User: What surface does the binder cover on this target, a PPC domain-containing DNA-binding protein from an unclassified Spiroplasma?

Target sequence: MKIKKMIGNKYALIIEKDEMIIKTLEQFAIKENIGMAQFQMIGAITNVTLGYIPKKSTDYVKKIFLEQYELLSTIGTIIWDEKDRNKPIIHCHTTFGNDNFNVIGGVIC

Starting binder: VVQYPRRTRSERENQAVAFIGSEPRIMAALERRARRLGYDDLAEFVADYVDSGEDDPELDEELREALQ

In silico complex, binder last:
């Protein structure tokens, strides 16, 4: 990952092709001592896992997307686990598009 | 027009940019700077800006003014 700290304690973070989004954000939060933030993402993604719990199910559904997609609406939060300051909690909802303009969305795992 | 060293298209196609502590005024200022530098895509500009490692006092001032 590459990090740029900007004015007002804002950051721009590059997540590289072979980096997992949630793991990279966890590492970032530890490295920069981020206790609470919101974020949005733009650009391209590959190798992303989405999860969803359907309303009539107790089972968590996961799917892996290996293609390259364009990030559309992608937002999330960073907080500390209240019992473990070395375990940041990342929550990220995304939509992304393919080259046929099909849109896929879910919670990034 | 002064530009950051640019990565190739294939190097940029597989990158996500996360804005931590999202702020609309900062995002707008970054967009204006990207357009002045000839970028059509904000993500491409920010990737080059972050990857360059260069100080940019003019951009820093623009961002500071945007937050006022």
């Amino acid at each position: 990952m590459k990090i740029k700290k900007m004015i007002g304690n804002k950051y721009a973070l590059i997540i590289e092709k072979d980096e997992m989004i949630i793991k990279t954000l966890e590492q970032f939060a530890i490295k920069e001592n981020i206790g609470m933030a919101q974020f949005q993402m733009i650009g391209a993604i590959t190798n992303v896992t989405l999860g969803y719990i359907p309303k009539k199910s107790t089972d968590y559904v996961k799917k892996i997307f290996l293609e390259q997609y364009e990030l559309l609406s992608t937002i999330g939060t960073i907080i500390w686990d209240e019992k473990d300051r070395n375990k940041p909690i990342i929550h990220c909802h995304t939509t992304f598009g393919n080259d046929n303009f099909n849109v896929i969305g879910g919670v990034i795992c | 027009v002064v530009q950051y060293p640019r990565r190739t298209r294939s190097e940029r196609e597989n990158q996500a940019v996360a804005f931590i502590g999202s702020e609309p005024r900062i995002m707008a200022a970054l967009e204006r700077r990207a357009r002045r530098l000839g970028y059509d895509d904000l993500a491409e500009f920010v990737a080059d800006y972050v990857d360059s490692g260069e100080d940019d006092p003019e951009l820093d001032e623009e961002l500071r003014e945007a937050l006022q």

Reply: It covers mostly β-strands. Binder residues 16–20 form a strand that hydrogen-bonds to the backbones of two target stretches, Y11–I15 and Q40–A44, while the binder's third and fourth helices lie over target K2, K4 and M6. All structures and binding changes here are computational predictions, not experimental observations.

User: What does the mutation A18F do? This alanine in the binder strand rests against target L13 and M41.

Reply: It is predicted to diminish binding. The variant has no reliable bound arrangement, probably because a phenyl ring cannot fit here without disturbing the strand pairing.

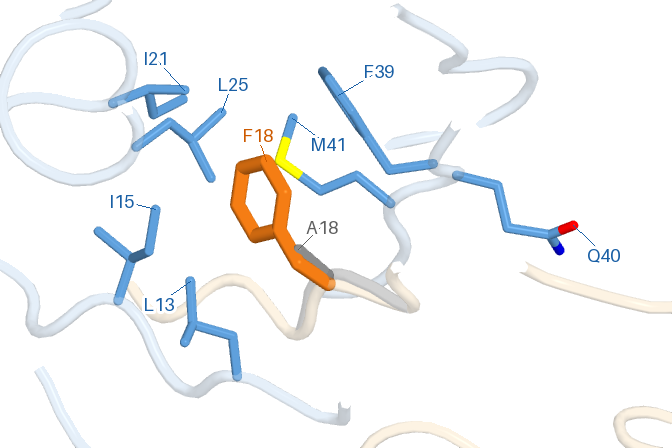
A18F near target L13, F39 and M41, with the old side chain gray, the new one orange and target residues blue. The close-ups each come from a single predicted structure, whose polar contacts are dashed; a bond that most other predictions lack is treated as absent in the text.

User: What about D51E+L67Y? Binder D51 forms a salt bridge with target K2, and binder L67 grazes target I7.

Reply: Predicted binding is about the same. E51 keeps the bridge and reaches target I14, Y67 lies against target I7, and binder L30 meets target M6. These additions bring no clear gain, so neither mutation is kept.

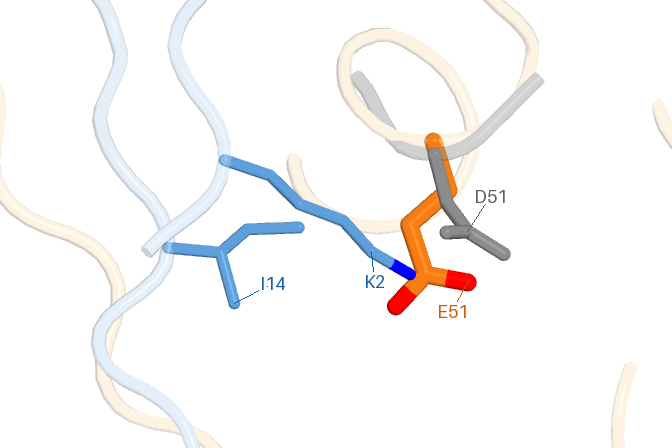
D51E with target K2 and I14.

User: And D51E alone, at that same salt bridge?

Reply: Again, predicted binding hardly moves. The glutamate makes the same contacts, suggesting that either acid can serve target K2. The starting design remains the current lead.

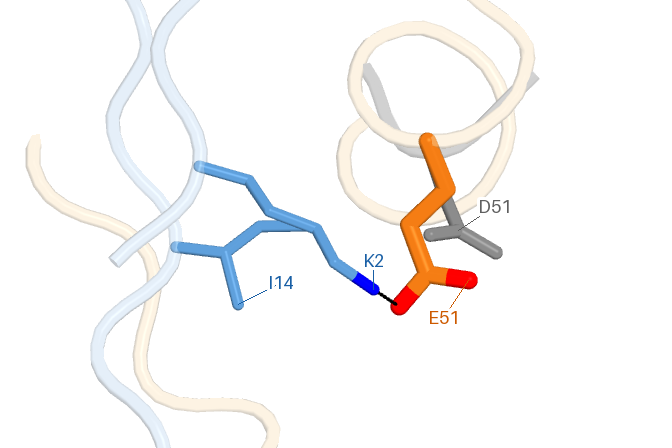
D51E beside target K2 and I14.

User: How does R7Q+M27G fare? Binder R7 pairs with target E16 but sits near the like-charged target K2, and binder M27 brushes target Q40.

Reply: The pair is predicted to diminish binding. No dependable complex emerges. Glutamine gives up the salt bridge and glycine may loosen the second helix, but the effects cannot be separated.

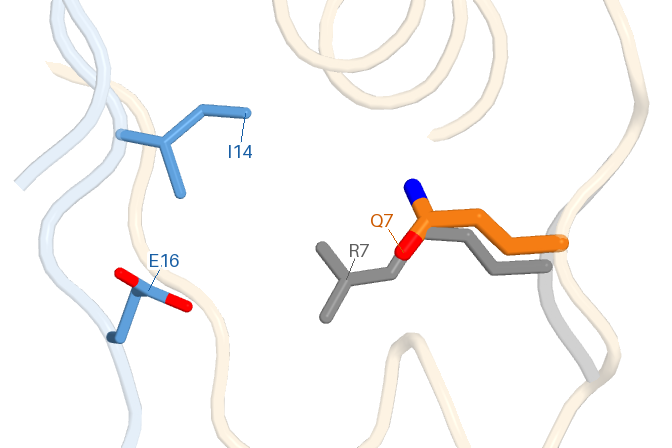
R7Q with target I14 and E16.

User: What happens with L63F, where the binder's fourth helix touches target M6?

Reply: This is predicted to boost binding, and the variant becomes the current lead. F63 contacts both M6 and I7 of the target, so the broader ring probably covers this hydrophobic patch better. Binder I26 also reaches target M6, while target L13 trades its packing against binder A18 for binder I20.

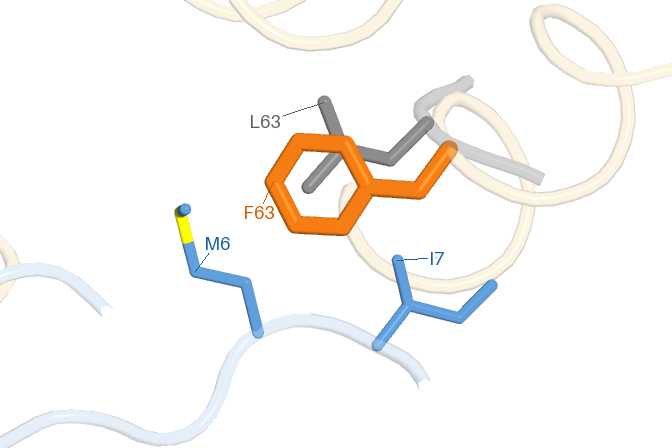
L63F with target M6 and I7.

User: What of Q15T+A16V+F19L? Binder Q15 and A16 make backbone hydrogen bonds to target A44 and I15, respectively. Binder F19 bonds to the backbone of target Q40 and leans on target Q40 and I42.

Reply: Together they are predicted to boost binding, and all three join the current lead. Those backbone bonds survive. V16 now nestles against target I15, M41, I45 and L71, while L19 touches target A12 and Q40. Valine suits strands and plausibly fills hydrophobic space that alanine leaves empty, though no mutation can take sole credit. The gain comes despite binder R7 losing its salt bridge.

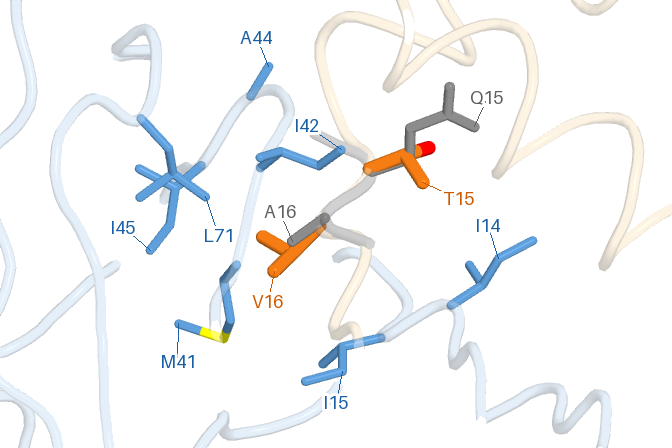
A16V and Q15T with target I15, M41, A44, I45 and L71.

User: Does P24A matter? This proline in the binder's second helix has no lasting target contact.

Reply: The swap is predicted to diminish binding. Alanine makes no lasting contact either. Amid other small shifts, binder E23 leaves target K10 and binder L30 leaves target M6. Proline's rigidity may help position the helix.

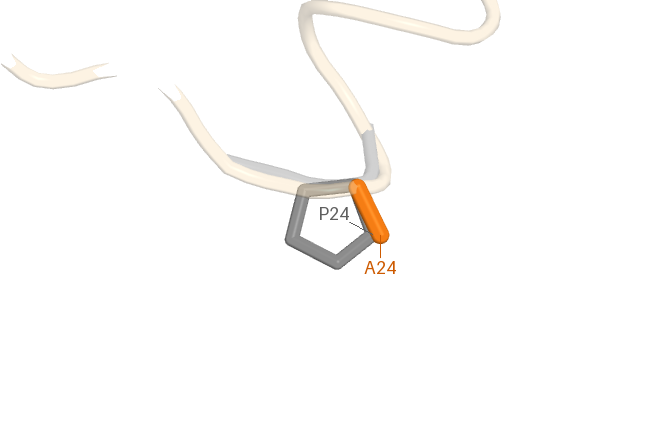
P24A, with no target residue close enough to draw.

User: And V1M+V2I, at the binder's N-terminus? Neither valine holds on to the target.

Reply: They are predicted to boost binding, so the current lead takes both. Neither new residue contacts the target steadily. Elsewhere, binder N14 gains a hydrogen bond to the backbone of target T46, and binder L19 replaces V17 against target I42. The contacts do not explain how the mutations help.

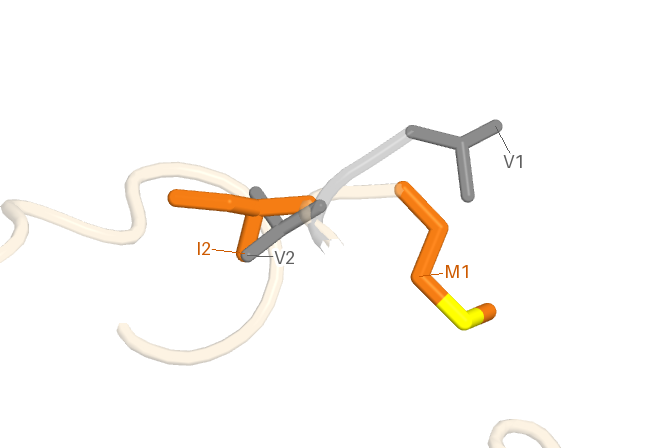
V1M and V2I, with no target residue close enough to draw.

User: What comes of T15S+I20F+G21E? These binder positions make backbone bonds to target A44, Y11 and Q38, respectively, and I20 also sits against target Y11, F28 and F39.

Reply: The combination is predicted to diminish binding sharply. It yields no trustworthy docked structure. Phenylalanine may crowd the aromatic pocket, or glutamate may not tolerate the backbone shape that glycine allows; neither is tested alone.

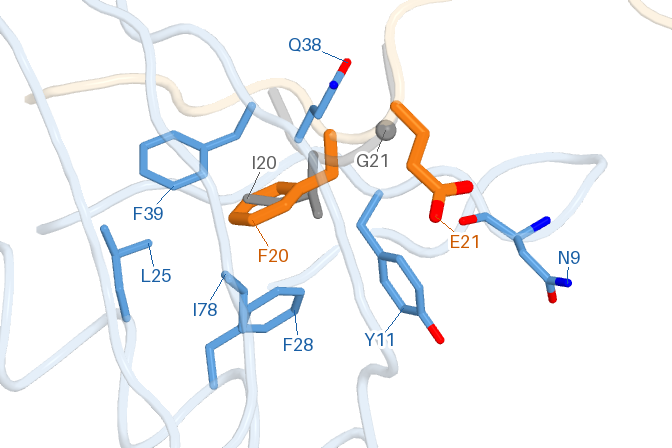
I20F and G21E with target Y11, F28, Q38 and F39.

User: How about Q3R+S22V+E61A? Of these binder residues only S22 meets the target, glancing off its Q38.

Reply: Predicted binding stays roughly level, and the current lead stands. V22 skims target M6, K10 and Y11, while R3 and A61 stay clear. Salt bridges appear from binder E23 to target K10 and from binder D55 to target K4, but exposed ion pairs may add little in competition with water.

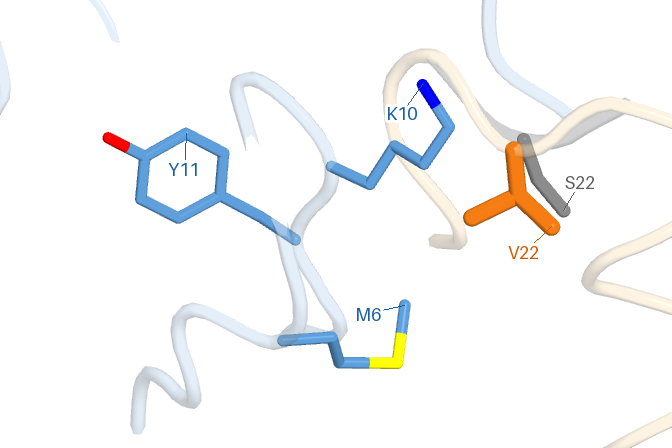
S22V with target M6, K10 and Y11.

User: What does N14T+I20T+L67Y do? Binder N14 touches target K17 and hydrogen-bonds to target T46, binder I20 occupies the aromatic pocket, and binder L67 rests on target I7.

Reply: These mutations are predicted to diminish binding greatly. The binder's placement becomes uncertain. Since L67Y is tolerated in an earlier variant, suspicion falls on the threonines: one may break the bonds to target T46, and the other puts a hydroxyl among hydrophobic rings.

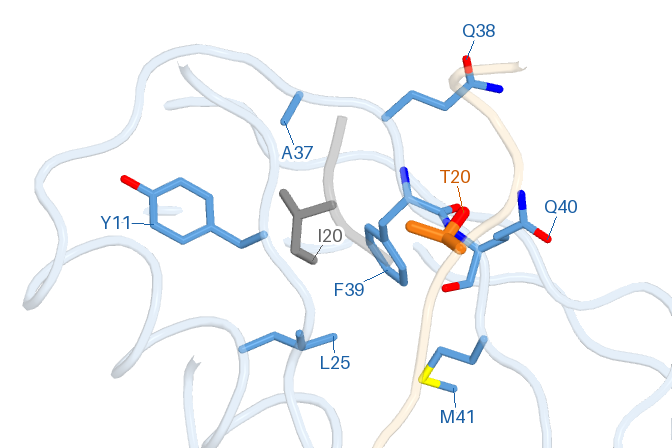
I20T, overlaid on the earlier design's pose, with target Y11, F39 and M41.

User: What about E23S+Y49V+F63L? Binder E23 only just reaches target K10, binder Y49 lies on target K4 and M6, and binder F63 covers target M6 and I7.

Reply: Shrinking all three is predicted to diminish binding steeply. S23 has no steady contact, V49 and L63 keep only faint ones, and the binder shifts, losing hydrogen bonds to target Q68 and T46. Removing both rings around target M6 is a likely cause, consistent with the gain from L63F.

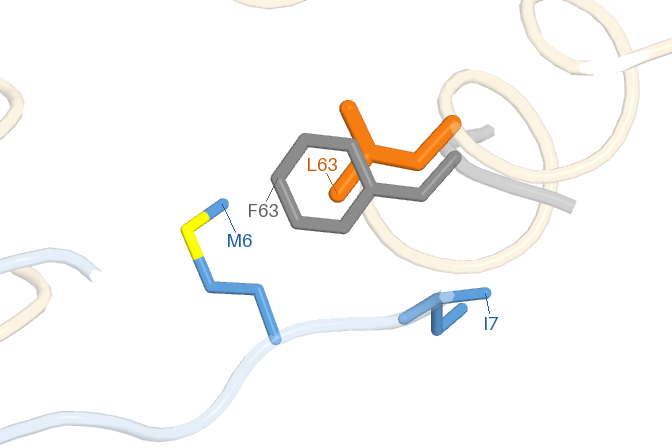
F63L with target M6 and I7.

User: And E13V? Binder E13 has a hydrogen bond, involving backbone, with target Q68.

Reply: Valine here is predicted to diminish binding. It touches target Q68 without that bond, and neighboring binder N14 loses its bonds to target T46. A β-branched residue, poorly suited to helices, may distort the approach to the strand.

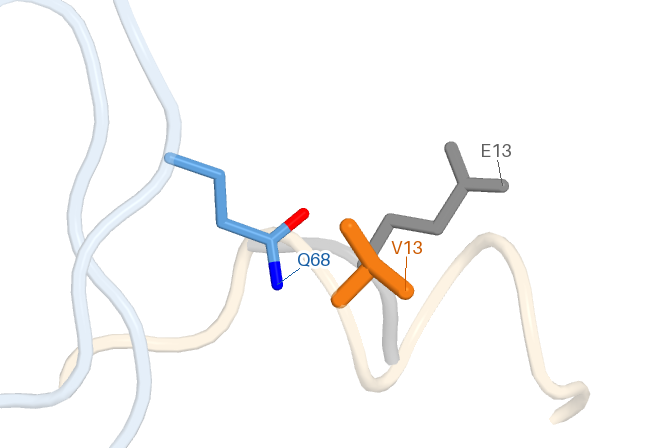
E13V with target Q68.

User: What does E23D change, given binder E23's light contact with target K10?

Reply: It leaves predicted binding essentially unchanged. D23 settles against target K10, and binder S22 gains bonds to the backbones of target Q38 and Q40. The loop seems to accept either acid, and the current lead keeps glutamate.

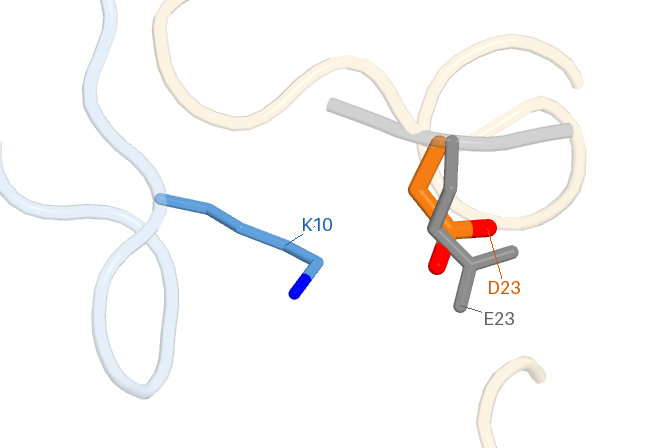
E23D with target K10.

User: How does M27L+D55Y+R64M fare? Binder M27 lies against target Q40, binder D55 grazes target K4, and binder R64 contacts target I7.

Reply: This set is predicted to diminish binding markedly. Without a credible bound structure, the cause is unclear. Removing two charges might unsettle the binder's helices, or branched leucine might fit less well than flexible methionine.

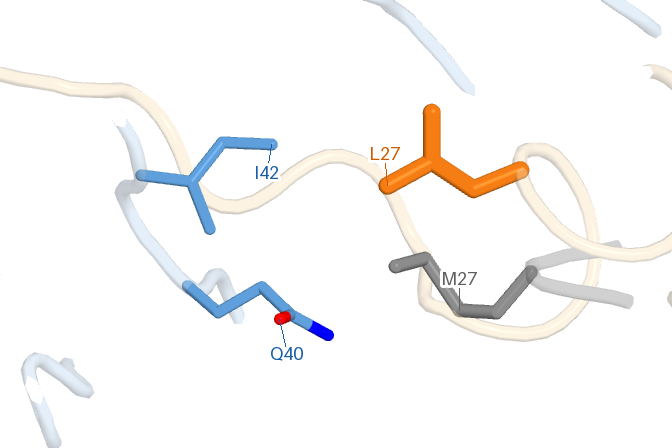
M27L, overlaid on the earlier design's pose, with target Q40 and I42.

User: What happens with S22V+E54I? Binder S22 brushes target Q38, and binder E54 has a hydrogen bond, involving backbone, with target K4.

Reply: The variant is predicted to diminish binding severely. No convincing complex forms. S22V is tolerated in another combination, which points toward E54I, perhaps because isoleucine reshapes the loop or removes a favorable charge near the target's lysines.

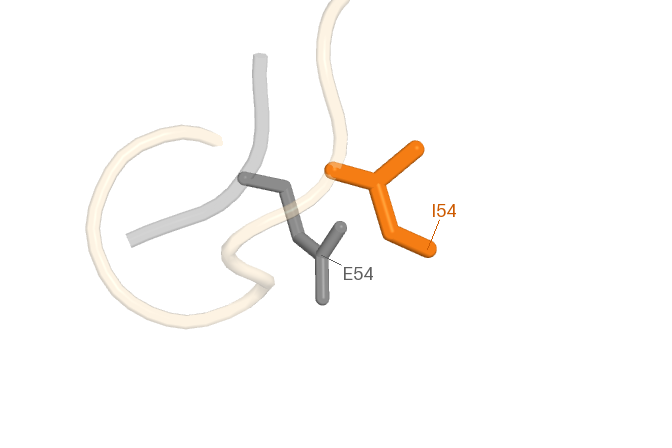
E54I, overlaid on the earlier design's pose, with no target residue close enough to draw.

User: What of V17P+L19S+Y49L? Binder V17 and L19 bond to the backbones of target I42 and Q40. L19 also touches target A12, Q40 and I42, and binder Y49 covers target K4 and M6.

Reply: They are predicted to diminish binding heavily. The position of the binder is no longer well defined. Proline lacks the amide hydrogen used in strand pairing, and serine and leucine offer less packing surface than the residues they replace, so any could contribute.

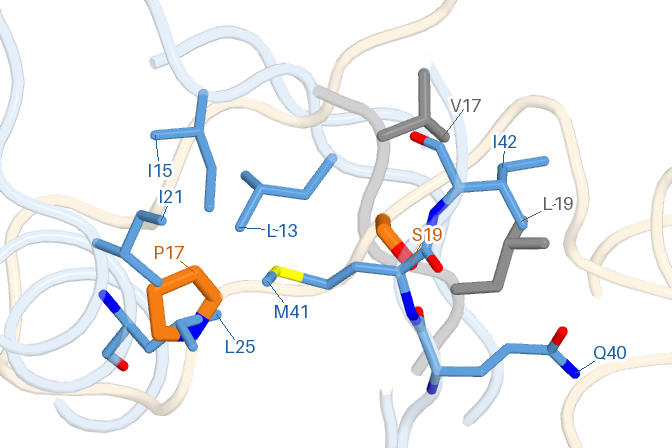
L19S and V17P, overlaid on the earlier design's pose, with target Q40, M41 and I42.

User: And S10E+E54I? Binder S10, in the first helix, has no regular target contact, while binder E54 has its bond to target K4.

Reply: This pair is predicted to diminish binding by a wide margin. The complex is again unreliable. Two different variants containing E54I behave this way, strengthening the case against it, although it is never tested alone.

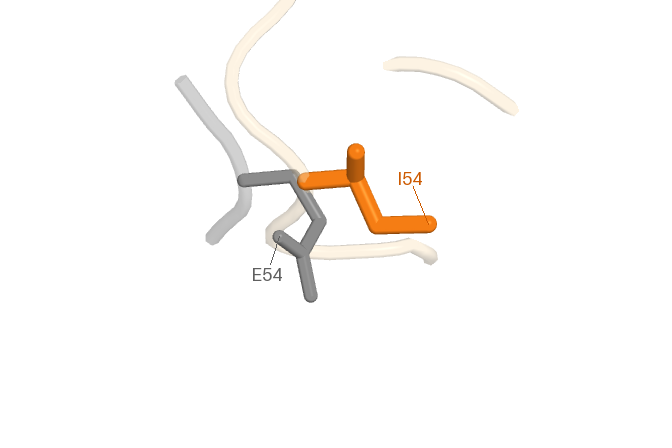
E54I, laid onto the earlier design's pose, with no target residue near enough to show.

User: Which design comes out best overall?

Reply: The current lead, carrying V1M+V2I+Q15T+A16V+F19L+L63F. It has a confidently modelled interface and is predicted to bind far better than the start.

Final binder: MIQYPRRTRSERENTVVALIGSEPRIMAALERRARRLGYDDLAEFVADYVDSGEDDPELDEEFREALQ

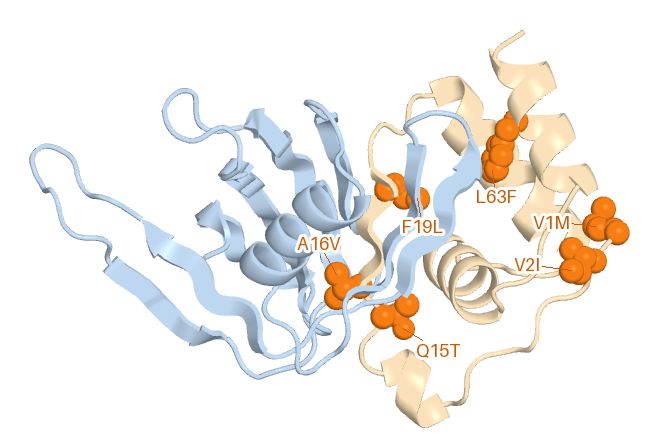
The whole final complex, with the target pale blue, the binder pale orange and side chains that differ from the start as orange spheres.

User: So what does this target want from a binder?

Reply: The predictions favor a strand that pairs with both target stretches and carries hydrophobic side chains of moderate size. That means valine at binder position 16 against target I15, I45 and L71, a small alanine at 18 beside target M41, leucine at 19, and isoleucine at 20 among target Y11, F28 and F39, followed by glycine. Of these choices, only position 18 is tested alone.

Over the target's first strand, they favor aromatic cover for target M6 and I7, from binder F63 and probably Y49, with binder V50 packed alongside and either acid at 51 facing target K2. They also favor keeping binder E13 and N14 for hydrogen bonds to target Q68 and T46, along with P24 and probably E54.

They weigh against a bulky ring at binder position 18, valine at 13 and alanine at 24. On evidence from combined mutations, they also disfavor proline within the strand, phenylalanine or threonine at 20, smaller side chains at 49 and isoleucine at 54. Extra salt bridges around the rim bring no clear predicted benefit.